The target is a protein kinase domain-containing protein from Streptosporangiales; the sequence here may be just one domain of it. The site is mainly a helical, largely hydrophobic surface near its C-terminus, and the binder is a helical miniprotein of 67 residues.

Target sequence: MGDQHKGETLTEFVRAGGPLSGAALHRLALGSAAAMARMHAHGVTGLRLTPDNVALGTRGQVLVGVQGSPGRGGPAGDVRDWAELVRYASGPGTLPHPLRGVVERCRRPEPAARPSAAHVVRVLLDHTMATAVASVDDLLRK

Starting binder: SEELRKAVIEVLADEGLSGKEGVEKILELIKKEDEELYEELAEIFEIFGDEEDAKIFLEKLKKRLAQ

The site runs from target Val121 to Lys142, with Leu30 and Ala34 contributing from an earlier helix. Every structure and outcome here is computed, and nobody has measured binding. Each swap is made in the binder and compared with the best design so far, initially the starting binder.

## Candidate 1: position 34

In p.Asp34Asn, a loop residue resting against target Leu139 loses its charge. Predicted affinity is essentially unchanged. Asn34 keeps the contact, so the charge seems to matter little.

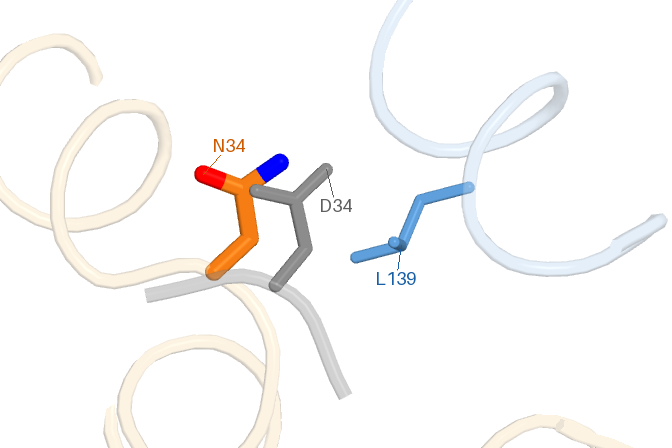
The p.Asp34Asn swap beside target Leu139, with the old side chain gray, the new one orange and target residues blue. In every panel, a dashed line is a polar contact in that particular model; the description keeps to bonds found in a majority of the models.

## Candidate 2: position 1

Binder Ser1, which makes a backbone-to-backbone hydrogen bond with target Lys142, is replaced in p.Ser1Asp. The candidate ranks about the same. Asp1 only grazes target Leu140 and Arg141, suggesting that the terminal hydrogen bond is dispensable.

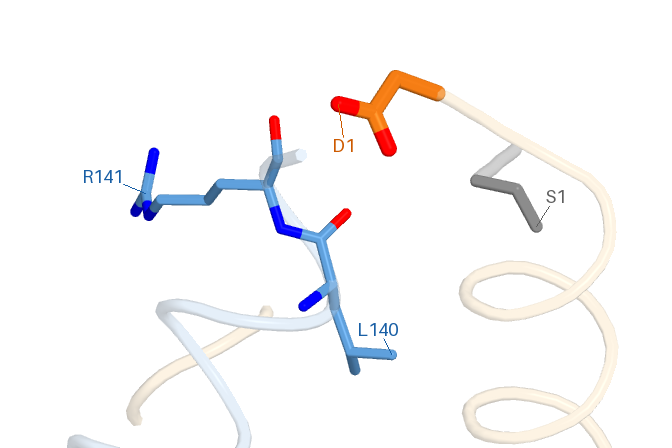
The p.Ser1Asp swap near target Leu140 and Arg141, with the old binder overlaid on the new pose.

## Candidate 3: positions 30 and 44

The pair p.Ile30Phe and p.Ile44Phe puts rings where Ile30 meets target Val136 and Leu139 and Ile44 meets target Thr128. Predicted affinity holds level. Phe30 keeps the same partners and Phe44 also reaches target Leu125 and Met129, but binder Leu4 and Leu37 lose Leu139, and Arg5 loses Leu140. Gains and losses may cancel.

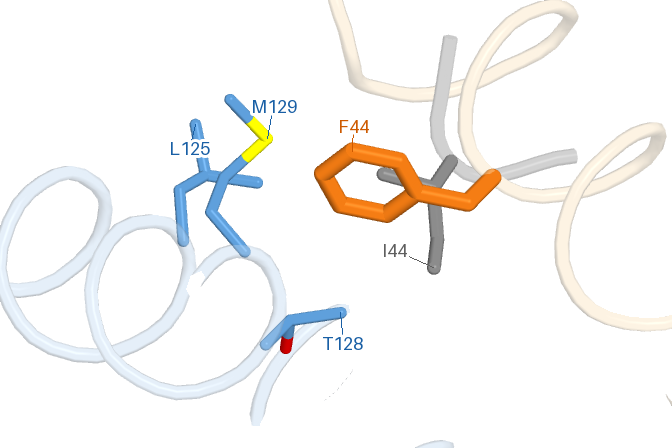
The p.Ile44Phe swap with target Leu125, Thr128 and Met129.

## Candidate 4: position 4

With p.Leu4Ile, the branch point moves in a first-helix side chain lying against target Leu139 and Leu140. The ranking stays put. Ile4 merely brushes Leu140 and the Ser1 hydrogen bond goes, while binder Glu33 picks up Leu139. This edge appears to tolerate looser packing.

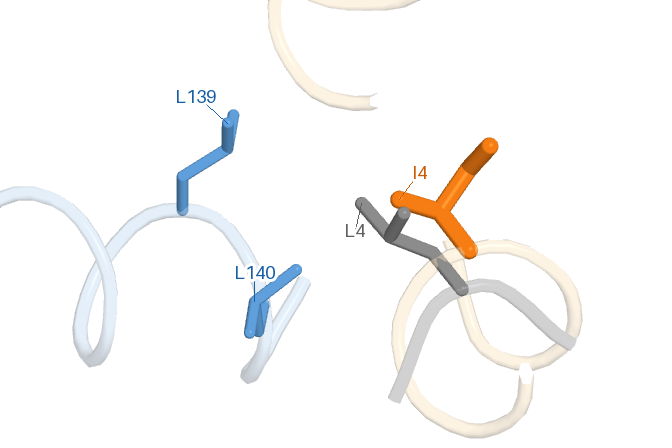
The p.Leu4Ile swap with target Leu139 and Leu140.

## Candidate 5: position 37

Binder Leu37, on the third helix, sits against target Ser135, Val136 and Leu139, and p.Leu37Met makes it more flexible. There is no real change in predicted affinity. Met37 holds the same partners, as one might expect from a hydrophobic side chain of similar size.

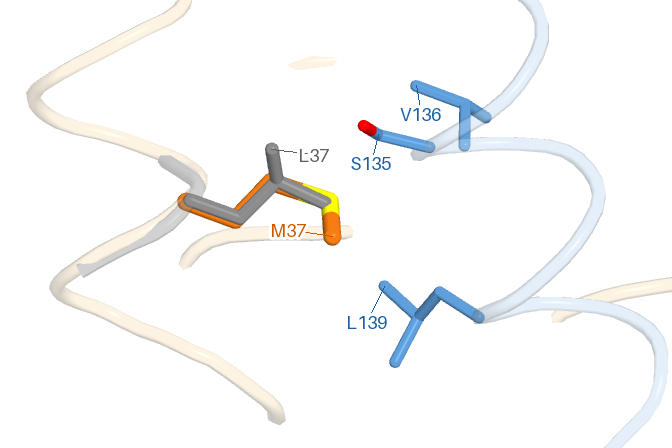
The p.Leu37Met swap with target Ser135, Val136 and Leu139.

## Candidate 6: position 57

The swap p.Phe57His alters a fourth-helix ring that packs against target Ala132 and Val133. Predicted affinity decreases sharply. His57 touches target Met129 instead, and binder Leu65 loses target Asp137. The likely cost is placing a polar ring against a nonpolar patch that offers its nitrogens little hydrogen bonding.

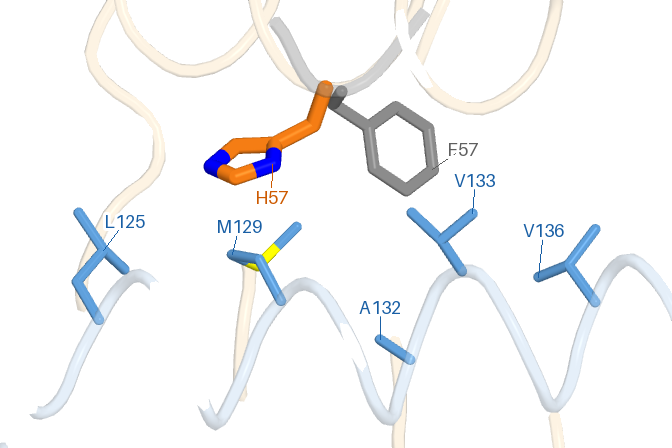
The p.Phe57His swap among target Leu125, Met129, Ala132, Val133 and Val136.

## Candidate 7: position 64

Binder Arg64 lies along target Val133 and Ala134 and forms a salt bridge with Asp137; p.Arg64Ile makes it short and nonpolar. This candidate ranks level with the best design so far. Ile64 touches only Asp137, while binder Lys60 settles against Val133. The salt bridge apparently contributes little on balance.

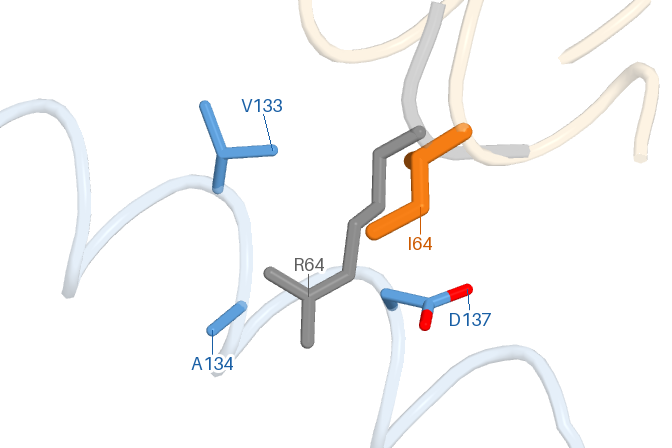
The p.Arg64Ile swap with target Val133, Ala134 and Asp137.

## Candidate 8: position 5

Next, p.Arg5Trp replaces an arginine leaning on target Leu140. Predicted affinity hardly moves. Trp5 meets the same leucine, and binder Glu33 gains target Leu139. The arginine's aliphatic stem may already supply what this spot can use.

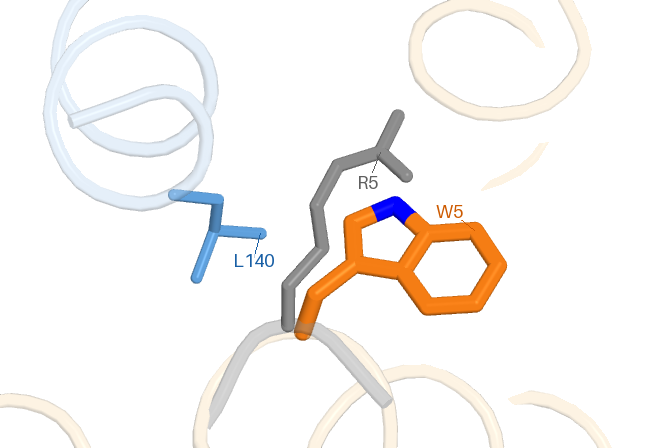
The p.Arg5Trp swap beside target Leu140.

## Candidate 9: positions 37 and 57

Here p.Leu37Phe enlarges the residue facing target Ser135, Val136 and Leu139, while p.Phe57Met removes the ring from target Ala132 and Val133. The candidate ranks lower. Phe37 and binder Asp34 both lose Leu139, and Met57 contacts target Met129 in place of the old partners. The ring at 37 may fit poorly, but either swap could be responsible.

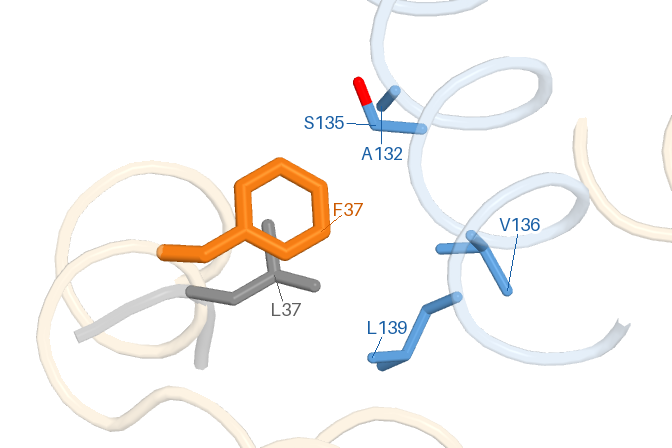
The p.Leu37Phe swap with target Ala132, Ser135, Val136 and Leu139.

## Candidate 10: positions 37 and 65

The swap p.Leu37Ile, again opposite target Ser135, Val136 and Leu139, comes with p.Leu65Lys, which changes a leucine touching target Asp137 and Leu140. Predicted affinity decreases steeply. The model cannot place the binder reliably, so no new contacts can be read. Beta branching at 37, a charge beside Leu140, or both could be at fault.

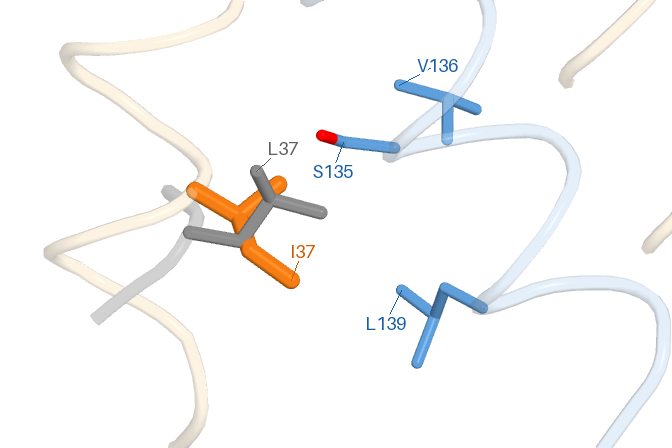
The p.Leu37Ile swap overlaid on the earlier design's pose, with target Ser135, Val136 and Leu139.

## Candidate 11: positions 4 and 64

Aromatics arrive through p.Leu4Phe and p.Arg64Tyr, where Leu4 contacts target Leu139 and Leu140, and Arg64 contacts target Val133, Ala134 and Asp137. The result ranks lower. Phe4 keeps both leucines, while Tyr64 retains only Asp137, without a salt bridge. Ile64 gives up the same contacts harmlessly, so they do not explain the drop; bulk at either position is a possibility.

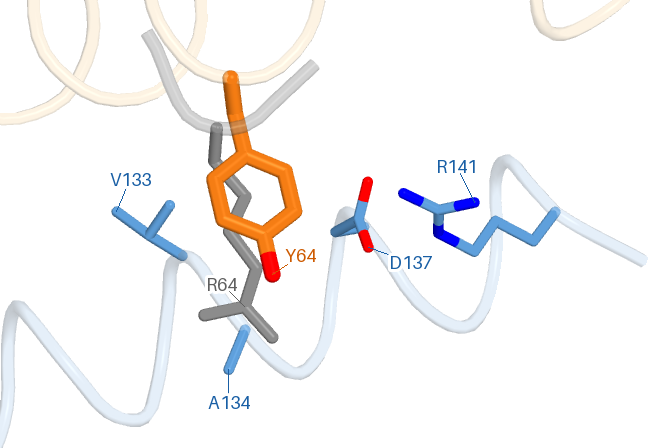
The p.Arg64Tyr swap with target Val133, Ala134, Asp137 and Arg141.

## Candidate 12: position 19

The swap p.Gly19Pro stiffens the backbone at a second-helix position with no consistent target contact. Predicted affinity stays about the same. Pro19 also remains clear of the target, which probably accounts for the indifference.

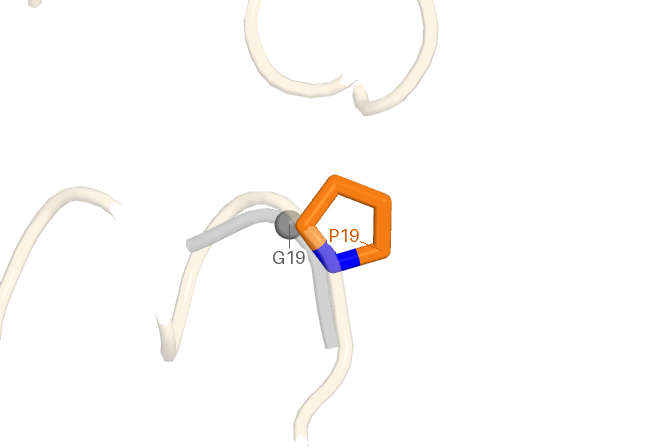
The p.Gly19Pro swap, with no target residue near enough to draw.

## Candidate 13: positions 43 and 57

In this candidate p.Glu43Gln neutralizes the salt-bridge partner of target Arg27, and p.Phe57Leu shrinks the residue on target Ala132 and Val133. It ranks no differently. Gln43 only skims target Arg27 and Arg59, Leu57 meets target Met129, and binder Leu61 takes up Val133. Leucine and histidine at 57 thus have the same partner but fare very differently, which points to hydrophobicity mattering more than aromaticity, though Gln43 complicates the comparison.

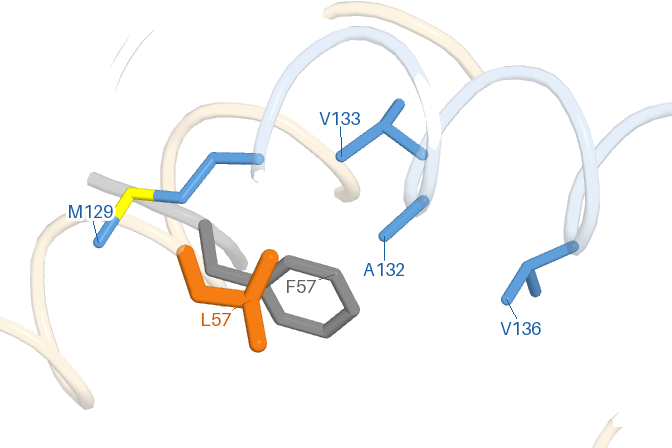
The p.Phe57Leu swap with target Met129, Ala132, Val133 and Val136.

## Candidate 14: positions 5 and 48

The pair p.Arg5Tyr and p.Phe48Leu changes the arginine on target Leu140 and the ring nestled among target Leu30, Ala34, Val121 and Leu125. Predicted affinity is roughly steady. Tyr5 keeps Leu140, and Leu48 gives up only Ala34. A smaller hydrophobe seems adequate for this patch.

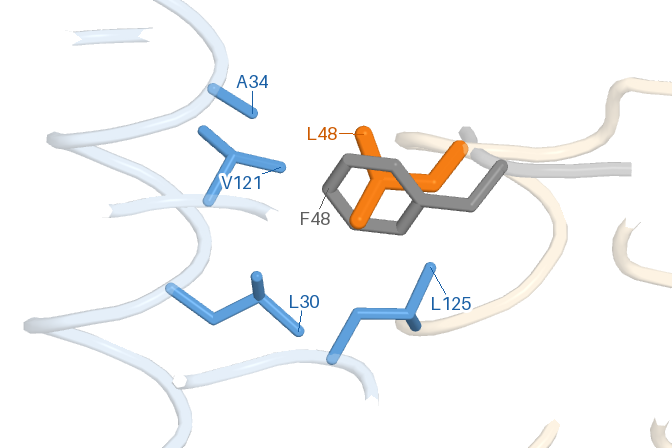
The p.Phe48Leu swap with target Leu30, Ala34, Val121 and Leu125.

## Candidate 15: positions 4 and 65

With p.Leu4Glu and p.Leu65Lys, charges replace Leu4, on target Leu139 and Leu140, and Leu65, on target Asp137 and Leu140. Predicted affinity decreases. Glu4 makes no lasting contact, and Lys65 forms a salt bridge with Asp137 but leaves Leu140, as does binder Arg5. The ion pair probably cannot repay uncovering that leucine. Both candidates carrying Lys65 rank lower, although neither isolates it.

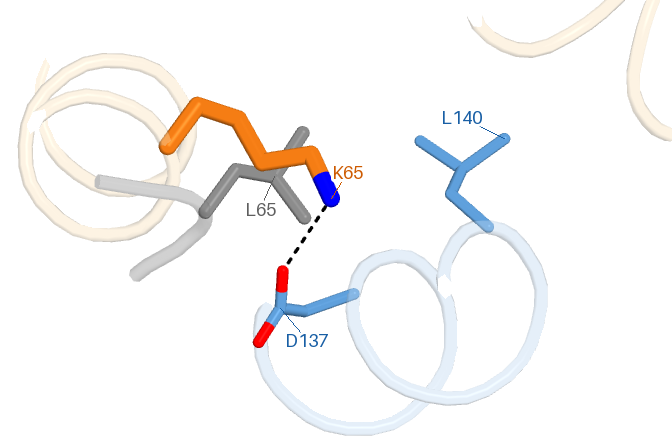
The p.Leu65Lys swap with target Asp137 and Leu140.

## Candidate 16: positions 61 and 64

Two conservative swaps, p.Leu61Met and p.Arg64Lys, alter the leucine on target Val136 and the arginine spanning target Val133, Ala134 and Asp137. The rank is effectively unchanged. Met61 adds Val133, while Lys64 touches Val133 and Asp137 without a salt bridge. Again, that ion pair looks optional.

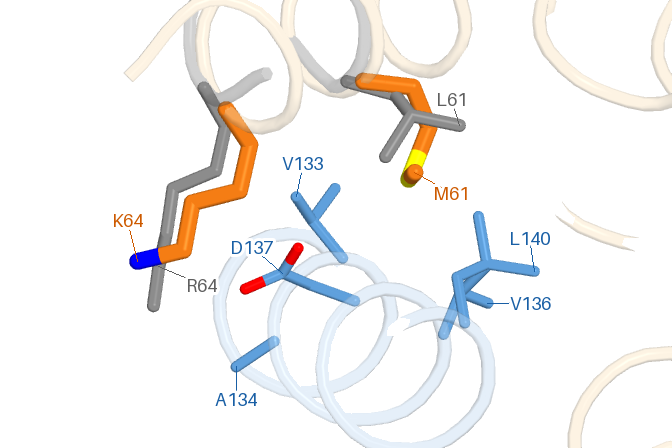
The p.Leu61Met and p.Arg64Lys swaps with target Val133, Ala134, Val136, Asp137 and Leu140.

## Candidate 17: positions 39 and 53

The swap p.Glu39Arg reverses a charge with no stable target contact, and p.Asp53Asn neutralizes a residue that forms a salt bridge with target Arg122 and touches Met129. Predicted affinity increases, making this the best design so far, and both swaps carry forward.

Arg39 stays off the target. Asn53 hydrogen-bonds to Arg122 and keeps Met129, while binder Leu61 gains target Val133. A neutral amide may be cheaper to shield from water beside methionine, or the less negative binder may suit the site's aspartates. The two swaps cannot be credited separately.

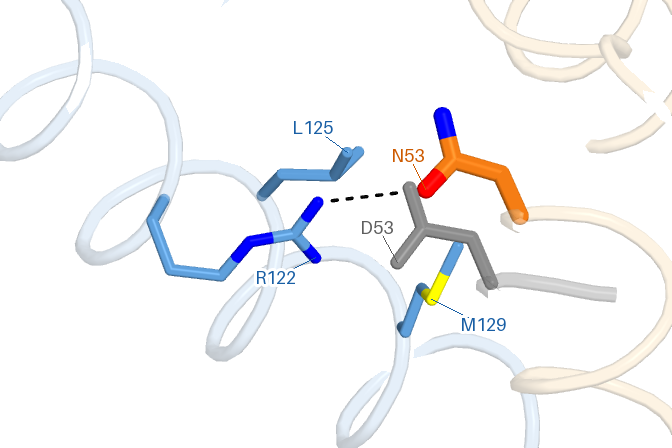
The p.Asp53Asn swap with target Arg122, Leu125 and Met129.

## Candidate 18: positions 44 and 53

On that new background, p.Ile44Gln makes the residue on target Thr128 polar, and p.Asn53Asp restores the acid where Asn53 meets target Arg122 and Met129. The candidate ranks lower, so Ile44 and Asn53 stay. Gln44 keeps Thr128 and Asp53 regains its salt bridge, but binder Leu37 loses target Val136 and binder Phe48 trades target Ala34 for Thr128. This fits a preference for Asn53, though the polar Gln44 could equally be the cause.

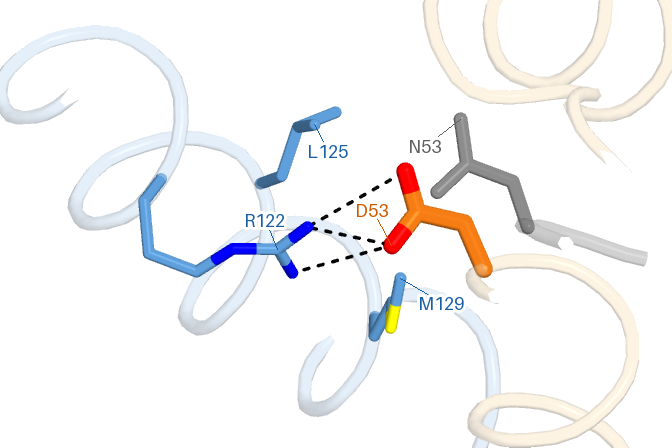
The p.Asn53Asp swap with target Arg122, Leu125 and Met129.

## Candidate 19: position 60

Binder Lys60 makes only glancing contact with target Met129 and Val133, and p.Lys60Met removes its charge while keeping a long, flexible chain. The candidate ranks higher, and the swap is kept. Met60 packs against target Asp126 and Met129. With just one swap involved, the gain belongs to this position, probably because methionine can cover nonpolar surface without pulling a charge out of water.

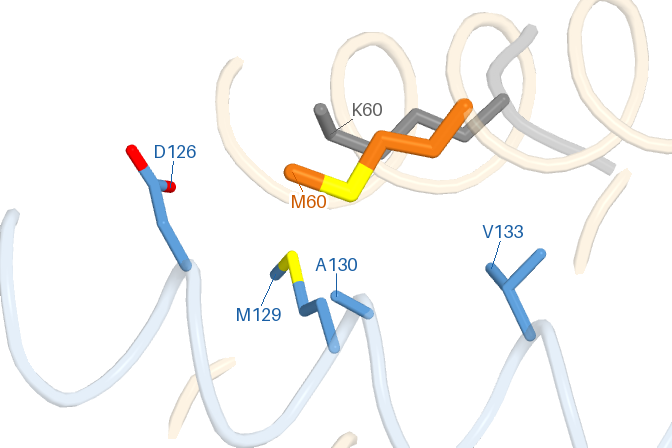
The p.Lys60Met swap with target Asp126, Met129, Ala130 and Val133.

## The resulting design

Candidate 19 is the best overall, carrying p.Glu39Arg, p.Asp53Asn and p.Lys60Met. It ranks far higher than the starting binder, and its interface is predicted with confidence.

Final binder: SEELRKAVIEVLADEGLSGKEGVEKILELIKKEDEELYRELAEIFEIFGDEENAKIFLEMLKKRLAQ

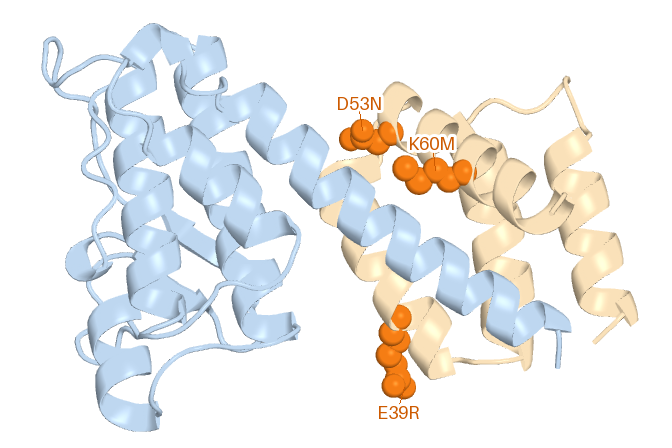
The final complex, with the target pale blue, the binder pale orange and side chains that differ from the start as orange spheres.

The predictions favor a binder that covers the target's hydrophobic stripe from Leu125 to Leu140. Binder position 57, near target Met129 and Val133, wants a hydrophobe: phenylalanine, or apparently leucine. Beside it they favor Met60 and, less certainly, a neutral Asn53 facing target Arg122, accompanied by Arg39. Leucine or methionine suits binder positions 37 and 61 around target Val136, and phenylalanine or leucine suits 48 against target Leu30 and Leu125. Binder positions 30 and 44 are best kept nonpolar, as are Leu4, Val8 and Leu65 around target Leu140. Positions 1, 5 and 34 look permissive, and the salt bridges to target Arg27 and Asp137 appear optional.

The clearest thing to avoid is histidine at binder position 57. On the weaker evidence of paired swaps, the predictions also disfavor charges at 4 and 65, glutamine at 44, isoleucine or phenylalanine at 37, and aromatics at 4 and 64 together. Overall, they favor well-fitting nonpolar contact over extra bulk or additional salt bridges.